Mutating a nanobody against a Pontibacter Hpt domain-containing protein

Target, an Hpt domain-containing protein from Pontibacter: MHTDKEREEQDNTSAAQVQLKNVCDFAYIDRMSSGNKDFKKEIIKLYLQQVPEELLKLQTAIITGDKAGIKGIAHKLKSSVSLLGAESVATRLKALELLSASETVRTEDFLQIFKELEELNDRAIEEELLPLLYND

Starting nanobody, numbered sequentially along the chain: QVQLVESGGGLVQAGGSLRLSCVVSGSNIRNYDVGWYRQAPGKQRELVAAIDILNNLKYVDSVKGRFTISKDNAKKTVYLQMNSLKPEDTADYFCNLGRRGRRDINVWGQGTQVTVSS

Folding the sequences together gives this model.
Amino acid sequence: MHTDKEREEQDNTSAAQVQLKNVCDFAYIDRMSSGNKDFKKEIIKLYLQQVPEELLKLQTAIITGDKAGIKGIAHKLKSSVSLLGAESVATRLKALELLSASETVRTEDFLQIFKELEELNDRAIEEELLPLLYND
Amino acid sequence: QVQLVESGGGLVQAGGSLRLSCVVSGSNIRNYDVGWYRQAPGKQRELVAAIDILNNLKYVDSVKGRFTISKDNAKKTVYLQMNSLKPEDTADYFCNLGRRGRRDINVWGQGTQVTVSS
Repeated sequence: MHTDKEREEQDNTSAAQVQLKNVCDFAYIDRMSSGNKDFKKEIIKLYLQQVPEELLKLQTAIITGDKAGIKGIAHKLKSSVSLLGAESVATRLKALELLSASETVRTEDFLQIFKELEELNDRAIEEELLPLLYND
Repeated sequence: QVQLVESGGGLVQAGGSLRLSCVVSGSNIRNYDVGWYRQAPGKQRELVAAIDILNNLKYVDSVKGRFTISKDNAKKTVYLQMNSLKPEDTADYFCNLGRRGRRDINVWGQGTQVTVSS
């Protein structure tokens, strides 16, 4: 009886915590900046200025079947997201890069990974990056 | 679903002022680029002023120093203060929500008419 209740509460808590899990990990930036908040904000601003345009180029490369473009853009973006410790986004970029070498992969397979990446990136921007810029 | 409702337009003498409001329902506005566009009869819609998600401001040259865009995230409202109005400012004014890099996010209001008499 206690075990069943505790298991249910644990399961519910685990599901809620997974939905609230951060996309970014700022440990690297915090160490590099020695606690300088202005430096961290400038990195975030640069990310927000550049990455959305690169993601649009990546989406276009996927839609048009430009595998060299997919590889190059995904590779470049991995550096940007790794700086923010966004491993879940980096993993999807790595998957796109690897799949670009396949001759049998369909556009829909790229688009599914891109959609997951886009949702993670949107969540990072809305819930983590923008609040850091505005809520000092 | 996100909806935008503009208000504050009307007839005003040259040199006068108007304040346009755009009330957004169905979403907060913090996560969007917001802007005002205008379309005069027989012309293409043009950007007037915008605030991006980093709070950078942009104005078309013809309105710099006369118009001021602002927003209130708590009230979900975007404003356009229009001073020193000229007959050339006569147009339908439209509010827009968008997001750079997201072609599928592009929402328009129905517009509010501004008429500046000479």

All structures and effects here come from comparing computed models, not from measurement.

1. N31S changes a CDR1 asparagine that rests against the target's Glu126. This candidate is predicted to bind more avidly than the starting nanobody and becomes the reference. Ser31 touches the same glutamate, so the contacts leave the gain unexplained.

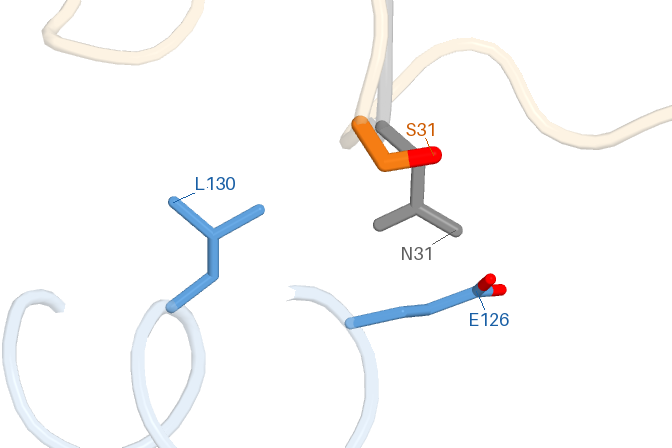
N31S near Glu126 and Leu130, with the old side chain gray, the new one orange and target residues blue. In every panel, a dashed line is a polar contact in that particular model; the text follows the consensus of the predictions, so the two can differ.

2. R100F replaces a CDR3 arginine lying against the target's Pro52. Predicted affinity moves sharply downward, and the reference stays. The model cannot place the candidate reliably; perhaps a rigid ring fits poorly where a flexible, charged chain lay.

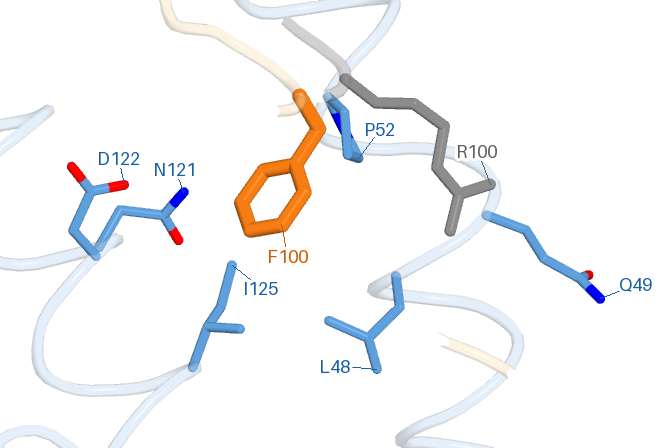
R100F near the target's Gln49, Pro52 and Asp122.

3. R30F+R102Y removes two arginines: Arg30 in CDR1 grazes the target's Leu130, while Arg102 in CDR3 forms salt bridges with its Glu118 and Asp122. The pair makes predicted binding far inferior to the reference's. No dependable complex emerges. The lost salt bridges are a plausible cause, though neither mutation is tested alone.

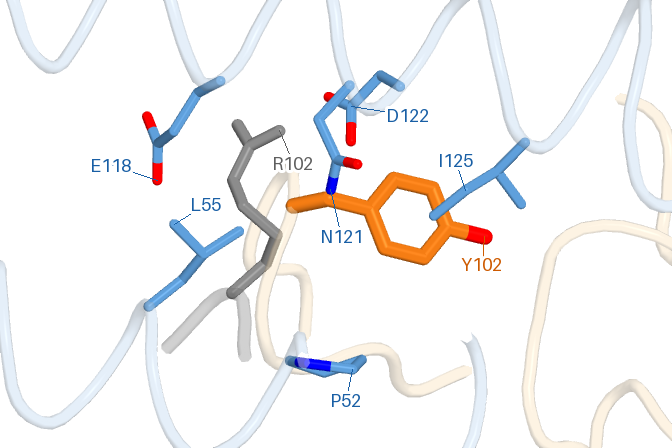
R102Y near the target's Glu118 and Asp122, overlaid on the reference pose.

4. I53L+R103K alters Ile53 in CDR2, whose backbone hydrogen-bonds to the target's Tyr134, and Arg103 in CDR3, which touches its Leu56 and hydrogen-bonds to its Thr60. The candidate is expected to bind less avidly than the reference. Leu53 keeps the backbone bond and adds contact with Leu130. Lys103 retains Leu56 but loses the Thr60 bond, which may contribute to the decline.

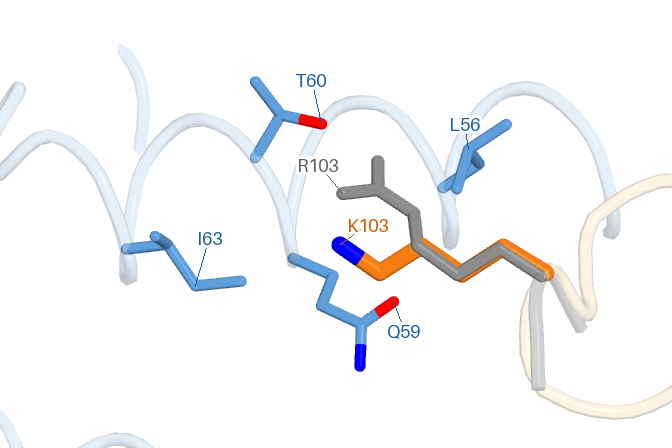
R103K near the target's Leu56 and Thr60.

5. R103E reverses the charge of the same arginine beside the target's Leu56 and Thr60. Computed affinity falls below the reference's. Glu103 still touches Leu56, and the binder's Ile53 gains contact with Leu130, but the Thr60 bond again disappears. That loss, or negative charge near an acidic surface, could be responsible.

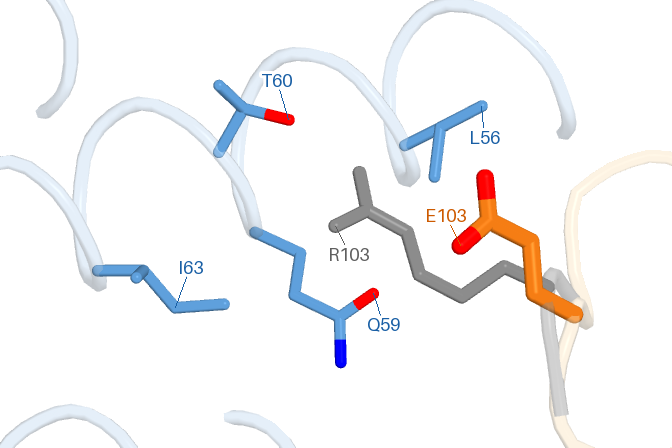
R103E near the target's Leu56 and Thr60.

6. R99Q+R103G changes Arg99 in CDR3, salt-bridged to the target's Asp122, and strips away the Arg103 side chain that meets Leu56 and Thr60. Modelled binding is much inferior to the reference's, and the binder's position becomes uncertain. Glutamine cannot form a salt bridge and glycine loosens a loop, so either could be at fault.

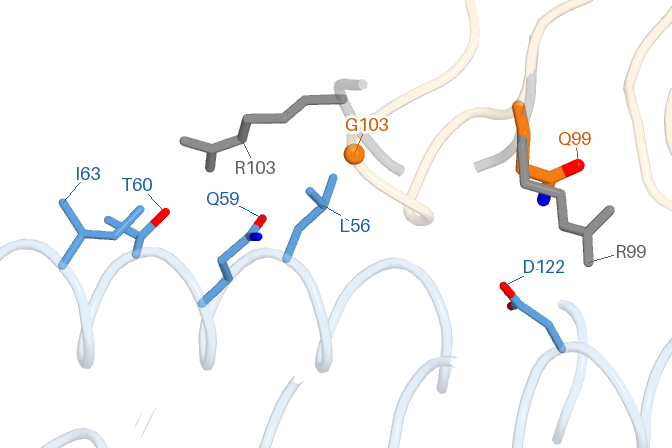
R99Q+R103G near the target's Leu56, Thr60 and Asp122.

7. R102N shortens and neutralizes the arginine paired with the target's Glu118 and Asp122. This candidate is expected to bind less avidly than the reference. Asn102 touches Glu118 and hydrogen-bonds to Asp122, but the salt bridges vanish, and the binder's Arg100 leaves Pro52. This single mutation suggests that a neutral hydrogen bond cannot replace charge pairing here.

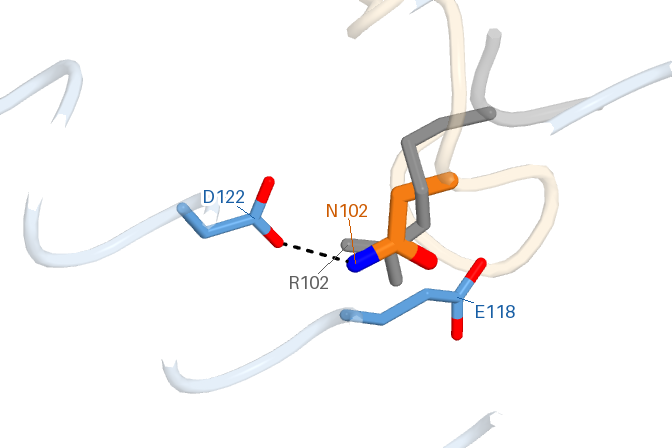
R102N near the target's Glu118 and Asp122.

8. L54I+N55M+R102Y+R103Q spans two loops. In CDR2, Leu54 contacts the target's Leu48 and Gln49 and bonds through its backbone to Tyr134, which Asn55 brushes; in CDR3, Arg102 holds the acidic pair and Arg103 meets Leu56 and Thr60. Modelled affinity drops steeply, with no trustworthy binding arrangement. Losing Arg102 probably contributes, but the mutations cannot be separated.

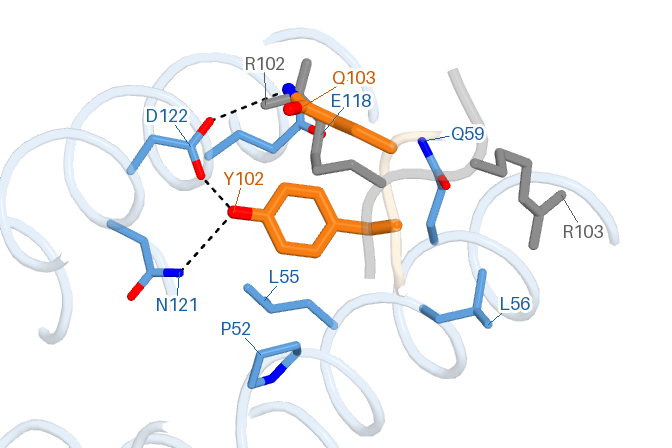
R102Y+R103Q near the target's Leu56, Glu118 and Asp122.

9. R30N+L54R+R100G+R102F replaces the binder's contacts with Leu130 (Arg30), with Leu48, Gln49 and Tyr134 (Leu54), with Pro52 (Arg100) and with the acidic pair (Arg102). The set leaves computed binding far inferior to the reference's, and no convincing complex forms. It puts charge beside a target leucine and a hydrophobic ring beside carboxylates, both plausible mismatches.

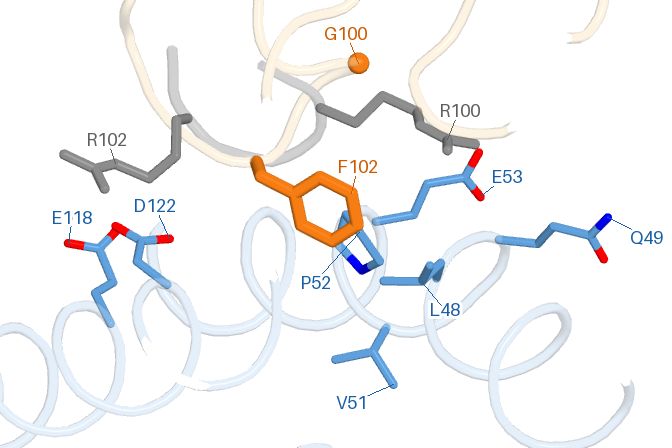
R100G+R102F near the target's Pro52, Glu118 and Asp122, overlaid on the reference pose.

10. N28D+R100V+G101Y+R102Y changes Asn28 in CDR1, hydrogen-bonded to the target's Glu126, and three CDR3 residues: Arg100 against Pro52, Gly101 skimming Pro52, Leu56 and Glu118, and the salt-bridging Arg102. The candidate is predicted to bind far less avidly than the reference. Its placement is unresolved. Added negative charge may repel Glu126, while two tyrosines may crowd the loop.

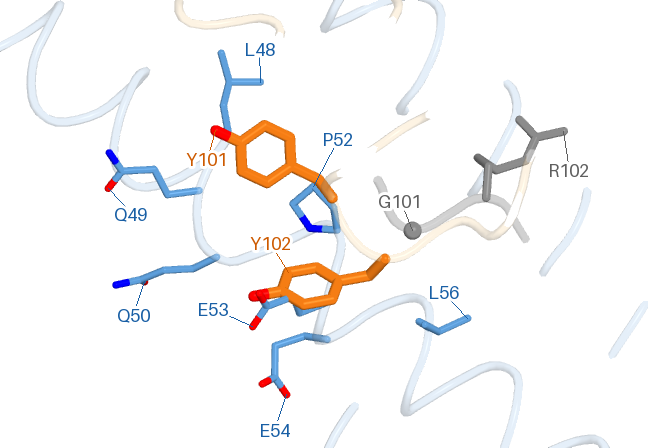
G101Y+R102Y near the target's Pro52, Glu53 and Leu56, overlaid on the reference pose.

11. R30K+I53Q alters Arg30, at the edge of the target's Leu130, and Ile53, whose backbone bonds to Tyr134. Predicted affinity moves far downward, and the model settles on no reliable arrangement. Polar glutamine may suit the nearby target leucines poorly, although the lysine could also matter.

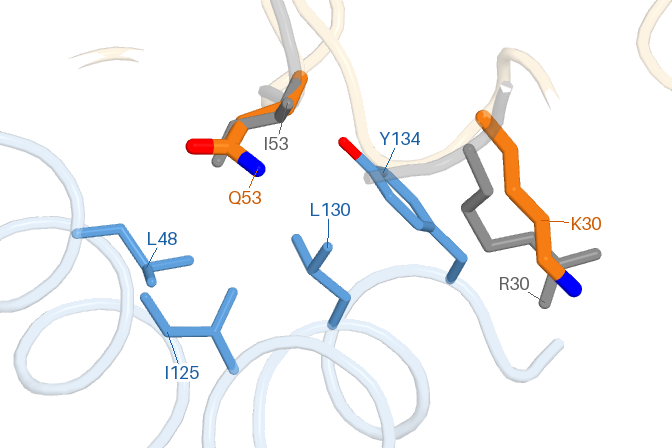
R30K+I53Q near the target's Leu48, Leu130 and Tyr134.

12. R30Y+R103P replaces Arg30, in marginal contact with the target's Leu130, and Arg103, which meets Leu56 and Thr60. The pair makes predicted binding superior, and this candidate becomes the reference. Tyr30 lies against Glu126 and Leu130 and hydrogen-bonds to the Glu126 backbone, while Ile53 also gains Leu130. Pro103 keeps Leu56 without the Thr60 bond, so that bond is dispensable here. Fuller packing by tyrosine and loop stiffening by proline may each help.

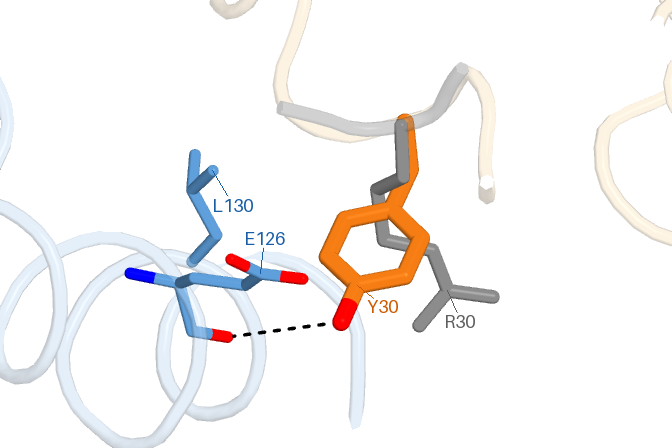
R30Y near the target's Glu126 and Leu130.

13. Y30R+S31N+I53V+P103R reverts the binder's residues at Glu126, Leu130 and Leu56, and trims Ile53, which now contacts Leu48 and Leu130 besides bonding to Tyr134. The candidate is expected to bind much less avidly than the reference and cannot be docked with confidence. It surrenders the earlier gains, and since only Val53 distinguishes it from the starting nanobody, the smaller side chain may also fill its site poorly.

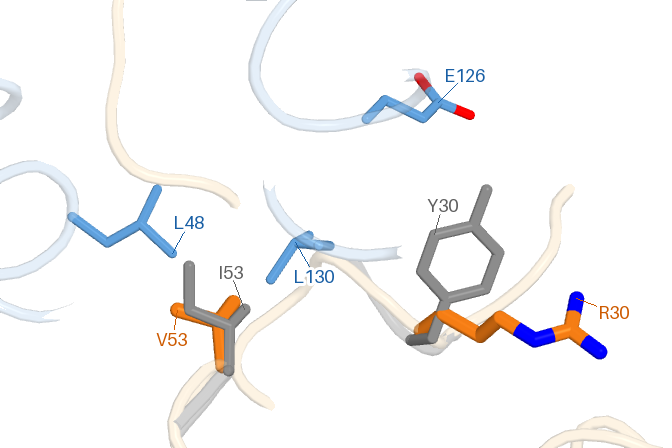
Y30R+I53V near the target's Leu48, Glu126 and Leu130, overlaid on the reference pose.

14. L54F enlarges the leucine now lying against the target's Lys45, Leu48 and Gln49. Computed affinity falls steeply, and the reference stays. The model offers no dependable complex, so contacts cannot explain why the ring fails in this sequence.

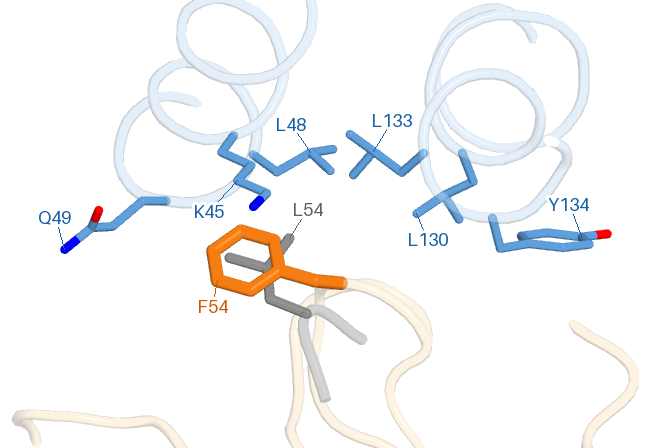
L54F near the target's Lys45, Leu48, Gln49 and Leu133.

15. N28K+I53L+N55G+P103G changes Asn28 and Asn55, lightly touching the target's Glu126 and Tyr134 respectively, Ile53 at Leu48, Leu130 and Tyr134, and Pro103 at Leu56. Modelled binding is far inferior to the reference's, with no settled placement. Two new glycines might make the loops too flexible, but no mutation is isolated.

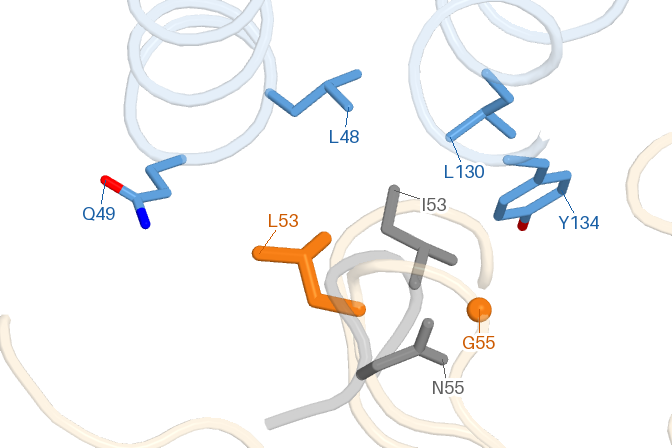
I53L+N55G near the target's Leu48, Leu130 and Tyr134.

16. L54F+K58E+G98R+I105L replaces Leu54, against the target's Lys45, Leu48 and Gln49, along with Lys58 in CDR2 and Gly98 and Ile105 in CDR3, none of which steadily touches the target. This candidate is predicted to bind more avidly and becomes the reference. Phe54 keeps the leucine's contacts and reaches Leu133, while the binder's Arg100 loses Pro52 and Glu53. The other new residues still make no steady contact. Since L54F alone fared badly, one or more of them apparently acts indirectly, perhaps by shaping the loops.

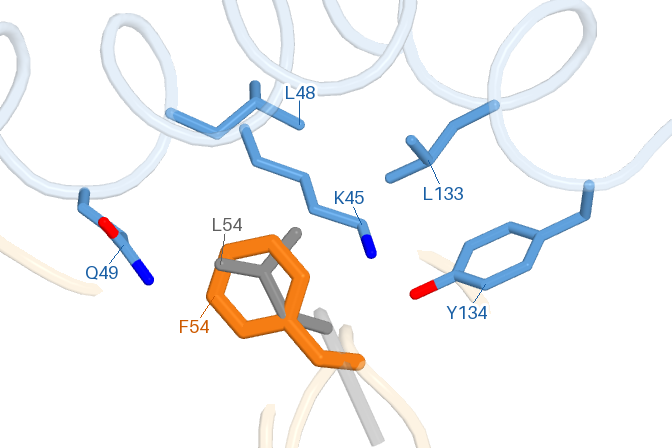
L54F near the target's Lys45, Leu48, Gln49 and Leu133.

17. F54Y adds a hydroxyl to the ring that contacts the target's Lys45, Leu48, Gln49 and Leu133. Predicted affinity moves sharply downward from the reference's. Tyr54 hydrogen-bonds to the Lys45 backbone and keeps the other contacts except Gln49. The new bond may not repay the cost of shifting the ring or burying a polar group.

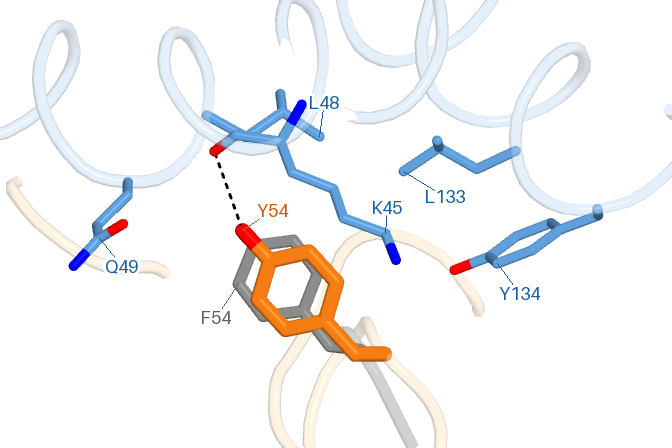
F54Y near the target's Lys45, Leu48, Gln49 and Leu133.

18. I53L+R99W+R100F+P103G changes Ile53, backbone-bonded to the target's Tyr134; Arg99, salt-bridged to Asp122 and Glu126; Arg100, grazing Gln49 and Pro52; and Pro103, against Leu56. The set makes computed binding far inferior to the reference's, and no credible complex results. Lost salt bridges may contribute, as may R100F, which was already unfavorable alone.

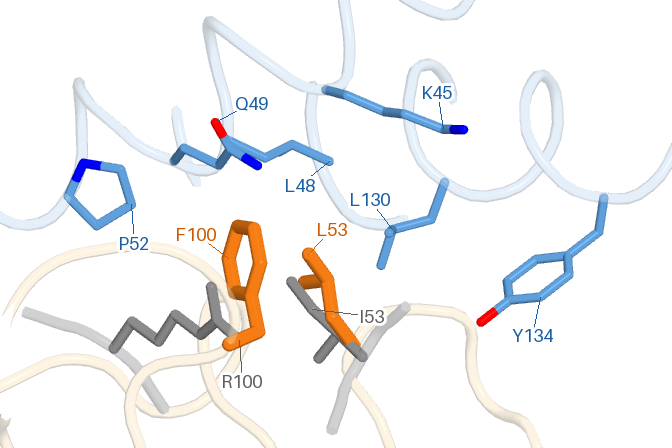
I53L+R100F near the target's Leu48, Pro52 and Tyr134.

The best design is candidate 16, carrying R30Y+N31S+L54F+K58E+G98R+R103P+I105L. It has a confidently modelled interface and is predicted to bind far better than the starting nanobody.

Final sequence: QVQLVESGGGLVQAGGSLRLSCVVSGSNIYSYDVGWYRQAPGKQRELVAAIDIFNNLEYVDSVKGRFTISKDNAKKTVYLQMNSLKPEDTADYFCNLRRRGRPDLNVWGQGTQVTVSS

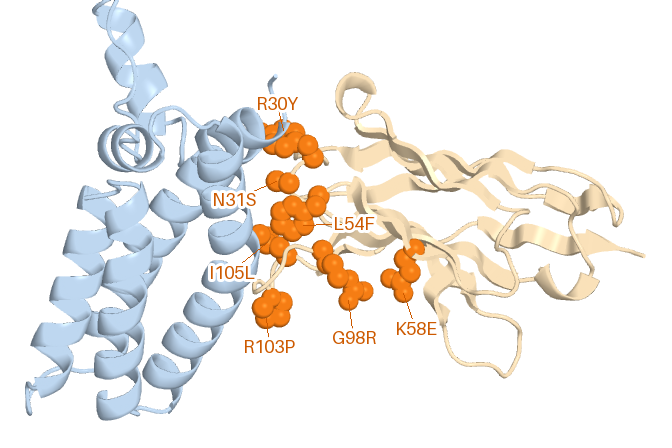
The final complex, with the target pale blue, the binder pale orange and side chains that differ from the start as orange spheres.

Against this helical surface, the predictions favor positive charge facing the target's Glu118, Asp122 and Glu126, supplied by the binder's Arg99 and Arg102. Every candidate lacking either fares worse, though only position 102 is tested alone.

They also favor hydrophobic packing alongside those salt bridges. The binder's Tyr30 covers Leu130 and bonds to the Glu126 backbone, Ile53 offers a backbone bond to Tyr134, and Phe54 lies against Lys45, Leu48, Gln49 and Leu133. Pro103 supplies a compact contact with Leu56, and serine is preferred to asparagine at 31. Context matters: Tyr30 and Pro103 are supported only as a pair, and Phe54 only with Glu58, Arg98 and Leu105.

The models argue against neutralizing binder position 102 or placing phenylalanine at 100, glutamate at 103 or tyrosine at 54. Less directly, they discourage replacing Ile53 or adding glycines to the contacting loops.